The target is a bacterial ferritin-like domain-containing protein.

Target sequence: MPAVTPKPVKTSDEAEDMLRFDLENEKETIRNYRRRIKQADELNEFALGEDLREILRDEQDHLNALATALGIDTPDPGIAD

Starting nanobody binder, numbered sequentially along the chain: QVQLQESGGGLVQPGGSLRLSCAASGSTSSIIAIGWYRQAPGKQREQVATIYGNLFTDYADSVKGRFTISRDNAKNTVYLQMNSLKPEDTAVYYCNALYKVSRRSRADSWGQGTQVTVSS

Co-folded model of the target and the binder:
């Protein structure tokens, strides 16, 4: 199967828009993990909760990196409903 | 390592049903999450349904109420029951498992995919 080259970013404004899109996706991802961790704790599923917390830590690092690339403070993702 | 083998795809008419199976082998006790993704031609791969541990299920909005993920721990097998199939469900369906390799290292395994075609 031939390699597929990603579409190049057209302008610096478009690069920023893509980063902001990625930032919002990452915030939603973190909200979902926060919810699953809370649910796991409520059911005393502490081993699963530990695995989810480790994943969440990596996602938080990714959110921080995206915020840094945008030159903003890391936003609070909140909790997904 | 975790290996995944899918089955159950095929051709079905709109409104029909299929059940996909994903048999997991290897280090199956290390699996954190397992589920189904799909990719239609010209589209990005998207999540369809995922089960976390034995407890929580997530579904894409487009399949809620029509698809059901379930797990048989004795067989290390995950199923996707697909009901009320629509032409837009046509895609290659992939099984994916997220599993621990070490305390701080995780990996994904992917199946080879199974074609689901919903057509008159």
């Amino acid at each position: 199967m031939p390699a597929v080259t990603p579409k190049p970013v057209k302008t610096s404004d478009e690069a920023e828009d893509m980063l902001r899109f990625d930032l919002e996706n990452e915030k939603e991802t973190i909200r979902n993990y926060r919810r699953r961790i809370k649910q796991a704790d409520e059911l005393n599923e502490f081993a699963l909760g530990e695995d989810l917390r480790e994943i969440l830590r990596d996602e938080q690092d990714h959110l921080n990196a995206l915020a840094t690339a945008l030159g903003i403070d890391t936003p609070d993702p909140g909790i997904a409903d | 390592q975790v290996q995944l083998q899918e089955s159950g795809g095929g051709l079905v008419q709109p409104g029909g049903s299929l059940r996909l199976s994903c048999a997991a082998s290897g280090s199956t006790s290390s699996i954190i999450a397992i589920g189904w993704y799909r990719q239609a031609p010209g589209k990005q791969r998207e999540q369809v349904a995922t089960i976390y541990g034995n407890l929580f299920t997530d579904y894409a909005d487009s399949v809620k109420g029509r698809f059901t993920i379930s797990r048989d721990n004795a067989k290390n097998t995950v199923y996707l029951q697909m009901n009320s199939l629509k032409p837009e469900d046509t895609a290659v369906y992939y099984c994916n498992a997220l599993y621990k390799v070490s305390r701080r290292s995780r990996a994904d395994s992917w199946g080879q995919g199974t074609q689901v075609t919903v057509s008159s």

All structures and effects on binding here are a model's predictions, presumably reasonable guesses, and none has been measured.

Let's talk about the binder mutations Tyr52→Thr and Ser102→Ala. Together they are predicted to help binding. The starting design has no reliable placement on the target, but now Thr52 in CDR2 grazes the target's Leu48 and Leu52. Ala102 in CDR3 makes no lasting contact. A smaller side chain may fit better beside the leucines, though the two effects are not separated. This variant becomes the baseline.

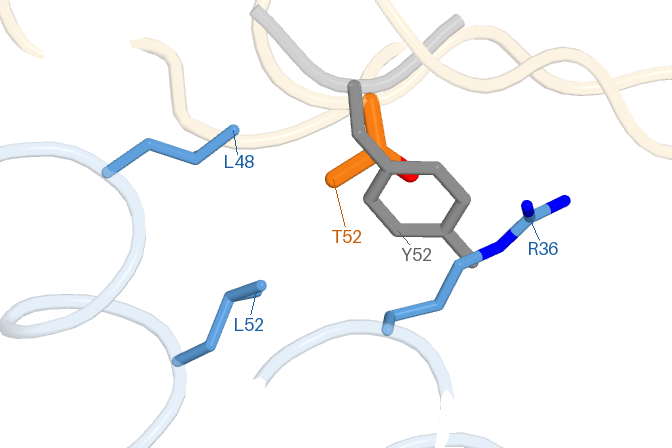
Tyr52→Thr near target Arg36, Leu48 and Leu52, with the old side chain in gray, the new one in orange and target residues in blue. Throughout, dashed lines are the polar contacts of just the one model drawn; a bond that most other predictions lack is treated as absent in the text.

For the Ala33→Val, Ala107→Ser variant, predicted binding strength grows. Valine reaches just far enough from CDR1 to brush the target's Tyr33, while position 107 has no steady partner before or after. Elsewhere, binder Phe56 and Leu98 settle against target Leu43 and Ile55, respectively, and binder Asp58 forms a salt bridge with target Arg35. The gain may come from this broader fit. Both mutations carry forward.

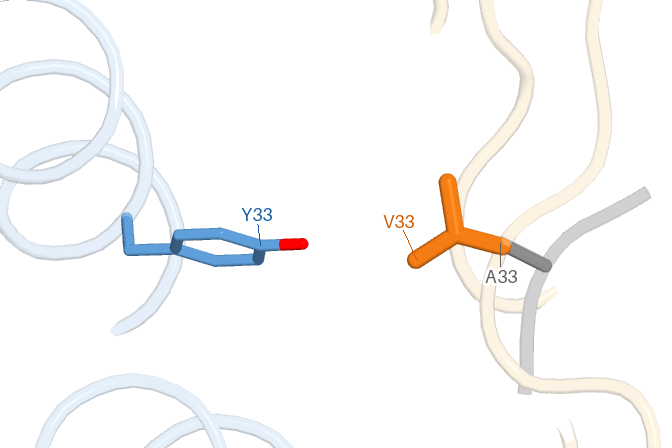
Ala33→Val beside target Tyr33.

The variant with Ile32→Leu, Leu98→Thr, Arg106→Tyr and Asp108→Ser, set against the baseline, is a far stronger binder in the prediction. In CDR3, Arg106 forms salt bridges with the target's Glu54 and Asp58. Tyrosine gives these up but hydrogen-bonds to target Asp51 and lies against Asp51, Glu54 and Ile55. A ring tipped with a hydroxyl plausibly suits this mix of acidic and nonpolar surface.

Binder Leu32 keeps target Asp51 but lets go of Ile55, Thr98 only skims target Tyr33 and Ile55, and position 108 still lacks a steady partner. The binder also shifts. Its Thr57 and Asp58 release target Arg36, which now meets binder Val33 and hydrogen-bonds to framework Tyr37. Binder Gln44 gains a hydrogen bond to the backbone of target Phe21. The four mutations share the credit and enter the baseline.

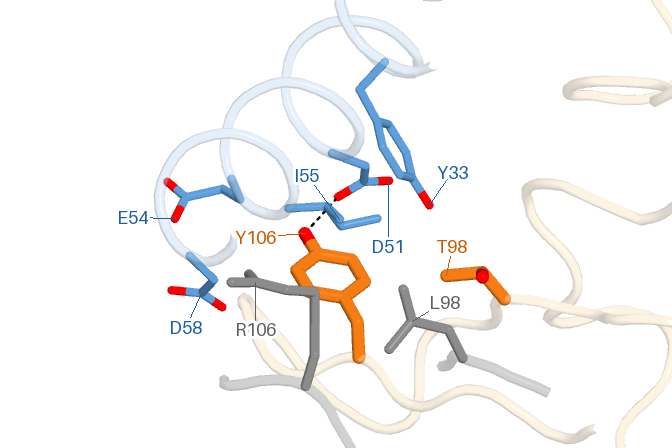
Arg106→Tyr and Leu98→Thr with target Tyr33, Asp51, Glu54, Ile55 and Asp58.

Leu55→His and Tyr106→Gln on the binder: predicted binding is far down against the baseline. Leu55 in CDR2 rests on the target's Glu45, which histidine hardly reaches. Gln106 hydrogen-bonds to target Glu54 and keeps Ile55 but loses Asp51, suggesting that an amide cannot cover the ring's footprint. Binder Tyr37 also loses its bond to target Arg36. The baseline stays.

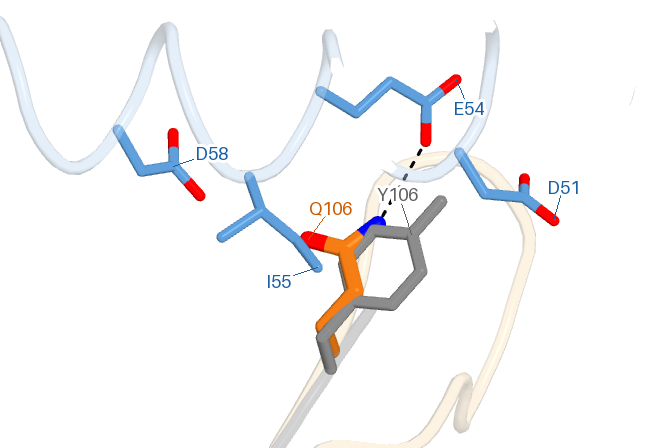
Tyr106→Gln with target Asp51, Glu54, Ile55 and Asp58.

Here Thr52→Tyr, Asn54→Asp, Arg104→Gly and Ser107→Leu sharply lower predicted binding. In the baseline, Thr52 nestles against the target's Leu48 and Leu52. Tyrosine lies against target Tyr33 and Arg36 instead, and the binder shifts, breaking the Tyr37 and Gln44 hydrogen bonds. Gly104 trades arginine's salt bridge with target Glu54 for a backbone hydrogen bond. Binder positions 54 and 107 have no steady contacts either way. All four are dropped.

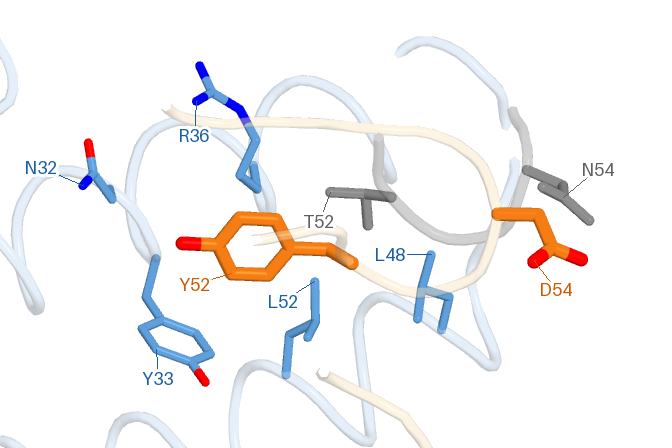
Thr52→Tyr and Asn54→Asp with target Asn32, Tyr33, Arg36, Leu48 and Leu52.

Let's talk about Thr52→Tyr paired with Ser108→Asp. The pair is expected to hurt binding badly. Tyr52 again leaves the leucines for the target's Tyr33 and Arg36, the binder moves, and the same two hydrogen bonds disappear. Since neither side chain at 108 holds a contact, the bulky ring is the likelier cause, although the added charge could matter. The baseline is unchanged.

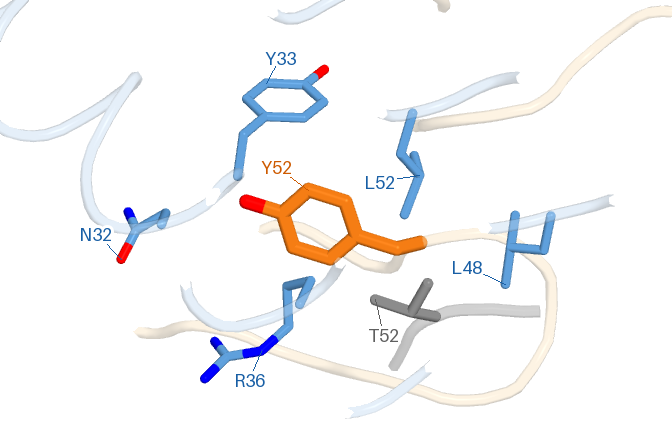
Thr52→Tyr with target Asn32, Tyr33, Arg36, Leu48 and Leu52.

For the Val33→Arg, Thr52→Tyr variant, modelled binding strength shrinks greatly. Binder Val33 sits against the target's Arg36, whereas Arg33 lies against target Tyr33, and Tyr52 repeats its move away from the leucines. Binder Asp58 gains a salt bridge with target Arg36, but binder Tyr37 loses its bond there. One new ion pair apparently cannot pay for the rearrangement, and neither mutation is kept.

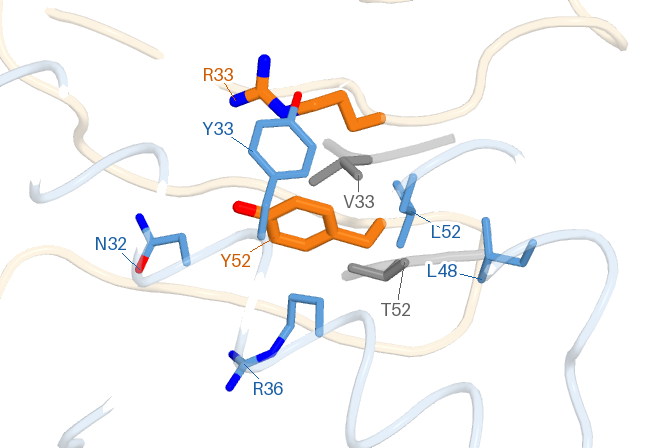
Thr52→Tyr and Val33→Arg with target Asn32, Tyr33, Arg36, Leu48 and Leu52.

The variant with Phe56→Gln, Asp58→Gln, Arg104→Ser and Tyr106→Gln, set against the baseline, is predicted to be a far weaker binder. It has no dependable placement, so we can read only what is removed. Phe56 in CDR2 spans the target's Arg36, Gln39, Ala40 and Leu43. Binder Asp58 and Arg104 pair with target Arg35 and Glu54, respectively. Losing both salt bridges and two aromatic rings probably strips too much from the interface. We keep the baseline.

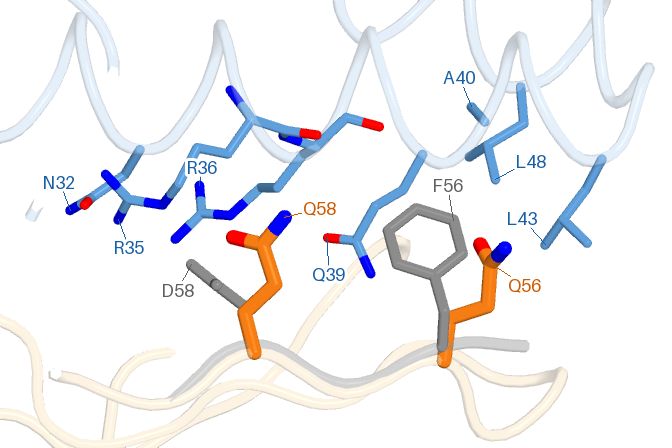
Phe56→Gln and Asp58→Gln, laid onto the baseline pose, with target Asn32, Arg35, Arg36, Gln39, Ala40, Leu43 and Leu48.

Val33→Asn, Phe56→Leu, Asp58→Ser and Tyr106→Lys on the binder: computed binding falls far below the baseline. Again the placement is uncertain. Leucine is hydrophobic but lacks phenylalanine's broad face, serine has no charge for the target's Arg35, and asparagine puts a polar group where valine meets target Arg36. Lysine complements the acidic patch in charge but offers no ring. Any of these could contribute, and none is retained.

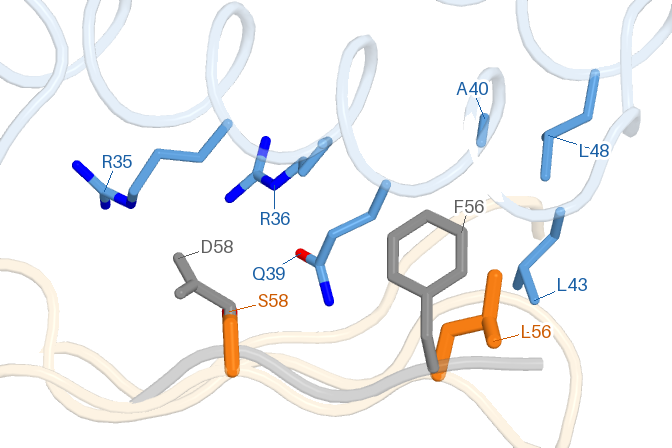
Phe56→Leu and Asp58→Ser, laid onto the baseline pose, with target Arg35, Arg36, Gln39, Ala40, Leu43 and Leu48.

Here Leu55→Ser and Tyr106→Arg lower expected binding steeply, leaving no trustworthy pose. Serine has little surface to offer the target's Glu45. Arginine forms salt bridges from position 106 in an earlier design, yet in this setting positive charge does not appear to make up for the lost ring and leucine. The baseline stands.

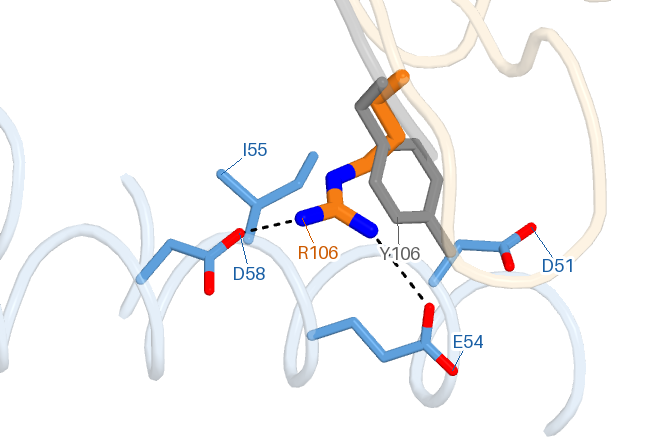
Tyr106→Arg with target Asp51, Glu54, Ile55 and Asp58.

Let's talk about Gly53→Ser and Asp58→Ala. They are predicted to hurt binding severely, and the binder cannot be placed reliably. Alanine removes the salt bridge to the target's Arg35. Binder Gly53 only grazes target Leu48, but glycine allows backbone angles that serine disfavors, so the shape of CDR2 may suffer too. Both mutations are discarded.

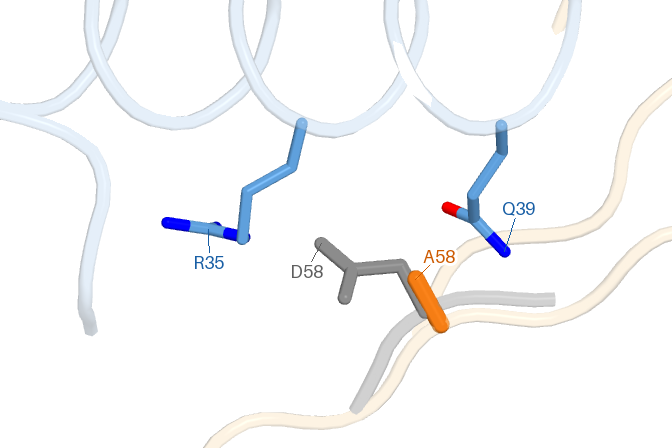
Asp58→Ala, laid onto the baseline pose, with target Arg35 and Gln39.

For the variant with Thr52→Tyr, Leu55→Ala, Asp58→Arg and Tyr106→His, predicted binding strength drops a long way. No clear pose emerges. In the baseline arrangement, Arg58 would face the target's Arg35 with a like charge, Ala55 would offer less to target Glu45, and Tyr52 would bring bulk beside the target leucines. His106 is also shorter than tyrosine. We cannot divide the blame, and the baseline holds.

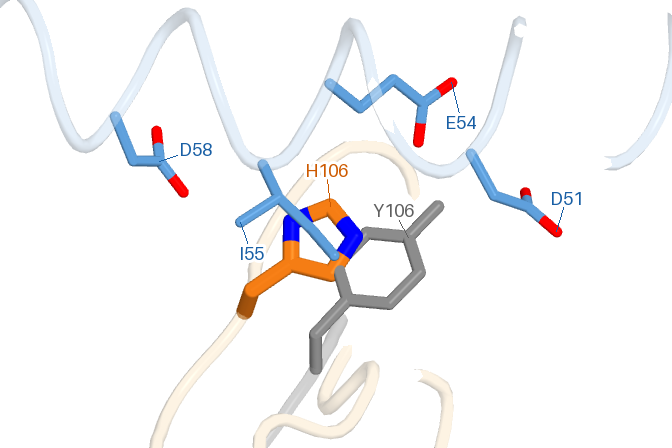
Tyr106→His with target Asp51, Glu54, Ile55 and Asp58.

The Thr98→Tyr, Tyr106→Leu variant, set against the baseline, is a much weaker binder in the model and has no settled placement. Leucine cannot hydrogen-bond to the target's Asp51 through its side chain. Tyr98 may crowd the spot where threonine lightly meets target Tyr33 and Ile55. Neither mutation carries forward.

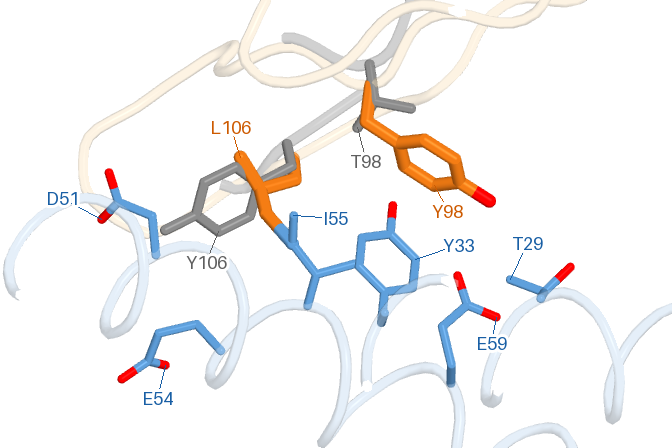
Tyr106→Leu and Thr98→Tyr with target Thr29, Tyr33, Asp51, Glu54, Ile55 and Glu59.

Thr52→Ile and Phe56→Tyr on the binder: predicted binding is well down, by a large margin despite modest changes in size. Ile52 meets the target's Arg36 and leaves both leucines, so being hydrophobic does not seem sufficient here. Tyr56 keeps target Gln39 and Leu43 but loses Arg36 and Ala40, perhaps because its hydroxyl reseats the ring. Binder Thr57 also loses its backbone bond to target Gln39. The baseline remains.

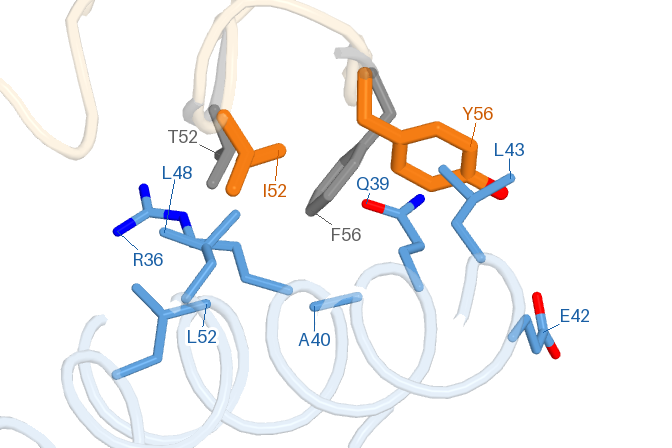
Phe56→Tyr and Thr52→Ile with target Arg36, Gln39, Ala40, Glu42, Leu43, Leu48 and Leu52.

Here Val33→Ile, Leu55→Ile, Thr98→Gly and Tyr106→Asp greatly lower modelled binding. Binder Ile55 preserves the contact with the target's Glu45, but Ile33 moves from target Arg36 to Tyr33. Gly98 and Asp106 hold no steady contacts, the aspartate plausibly being repelled by target Asp51 and Glu54. The binder shifts and loses hydrogen bonds from its framework Tyr37, Gln44 and Gln47. These mutations are set aside.

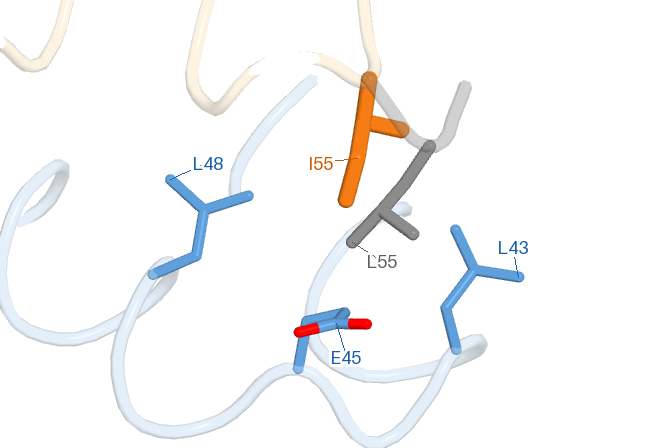
Leu55→Ile with target Leu43, Glu45 and Leu48.

Let's talk about Thr50→Tyr and Tyr106→His. The prediction is that they hurt binding heavily. His106 still lies against the target's Glu54 and Ile55 but loses Asp51, so a ring alone may not suffice. Position 50 in CDR2 swaps a faint contact with target Arg36 for one with Thr29, and the same three framework hydrogen bonds vanish. The baseline is retained.

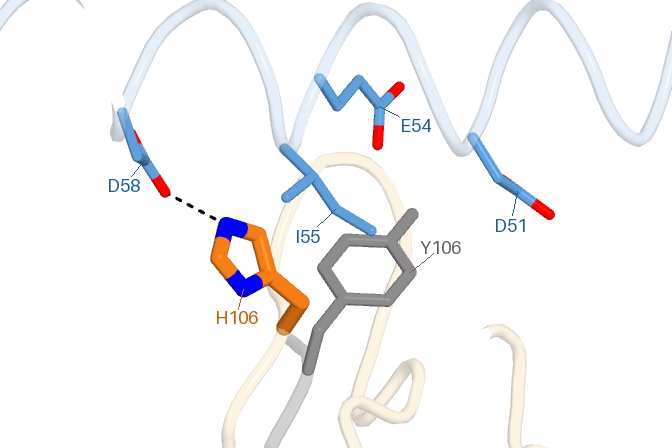
Tyr106→His with target Asp51, Glu54, Ile55 and Asp58.

The best design overall comes from round three, with a confidently modelled interface and far better predicted binding than the start. It carries Ile32→Leu, Ala33→Val, Tyr52→Thr, Leu98→Thr, Ser102→Ala, Arg106→Tyr, Ala107→Ser and Asp108→Ser.

Final sequence: QVQLQESGGGLVQPGGSLRLSCAASGSTSSILVIGWYRQAPGKQREQVATITGNLFTDYADSVKGRFTISRDNAKNTVYLQMNSLKPEDTAVYYCNATYKVARRSYSSSWGQGTQVTVSS

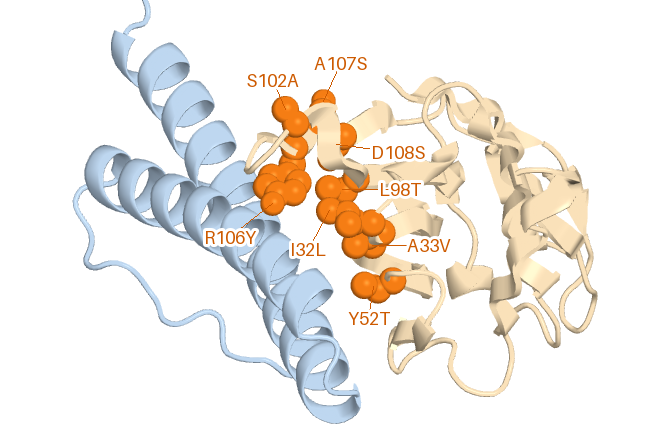
The whole final complex, with the target in pale blue, the binder in pale orange and side chains that differ from the start as orange spheres.

What does this target want? Since every round changes several residues, these preferences are inferences. In CDR2, the predictions favor a compact threonine at 52 against target Leu48 and Leu52, leucine at 55 on target Glu45, phenylalanine at 56 across target Arg36 to Leu43, and aspartate at 58 for target Arg35. In CDR3, they favor tyrosine at 106, combining a broad ring with a hydrogen bond to target Asp51, while binder Lys100 and Arg104 pair with target Asp51 and Glu54. Binder Leu32 and Val33 add nonpolar contact, and framework Tyr37, Gln44 and Gln47 supply hydrogen bonds.

The predictions argue against larger side chains at binder positions 33, 50 and 52, against removing or reversing the charge at 58, and against replacing Phe56 or Tyr106, even with similar residues. Above all, they disfavor gaining a local contact at the cost of the framework's hydrogen bonds.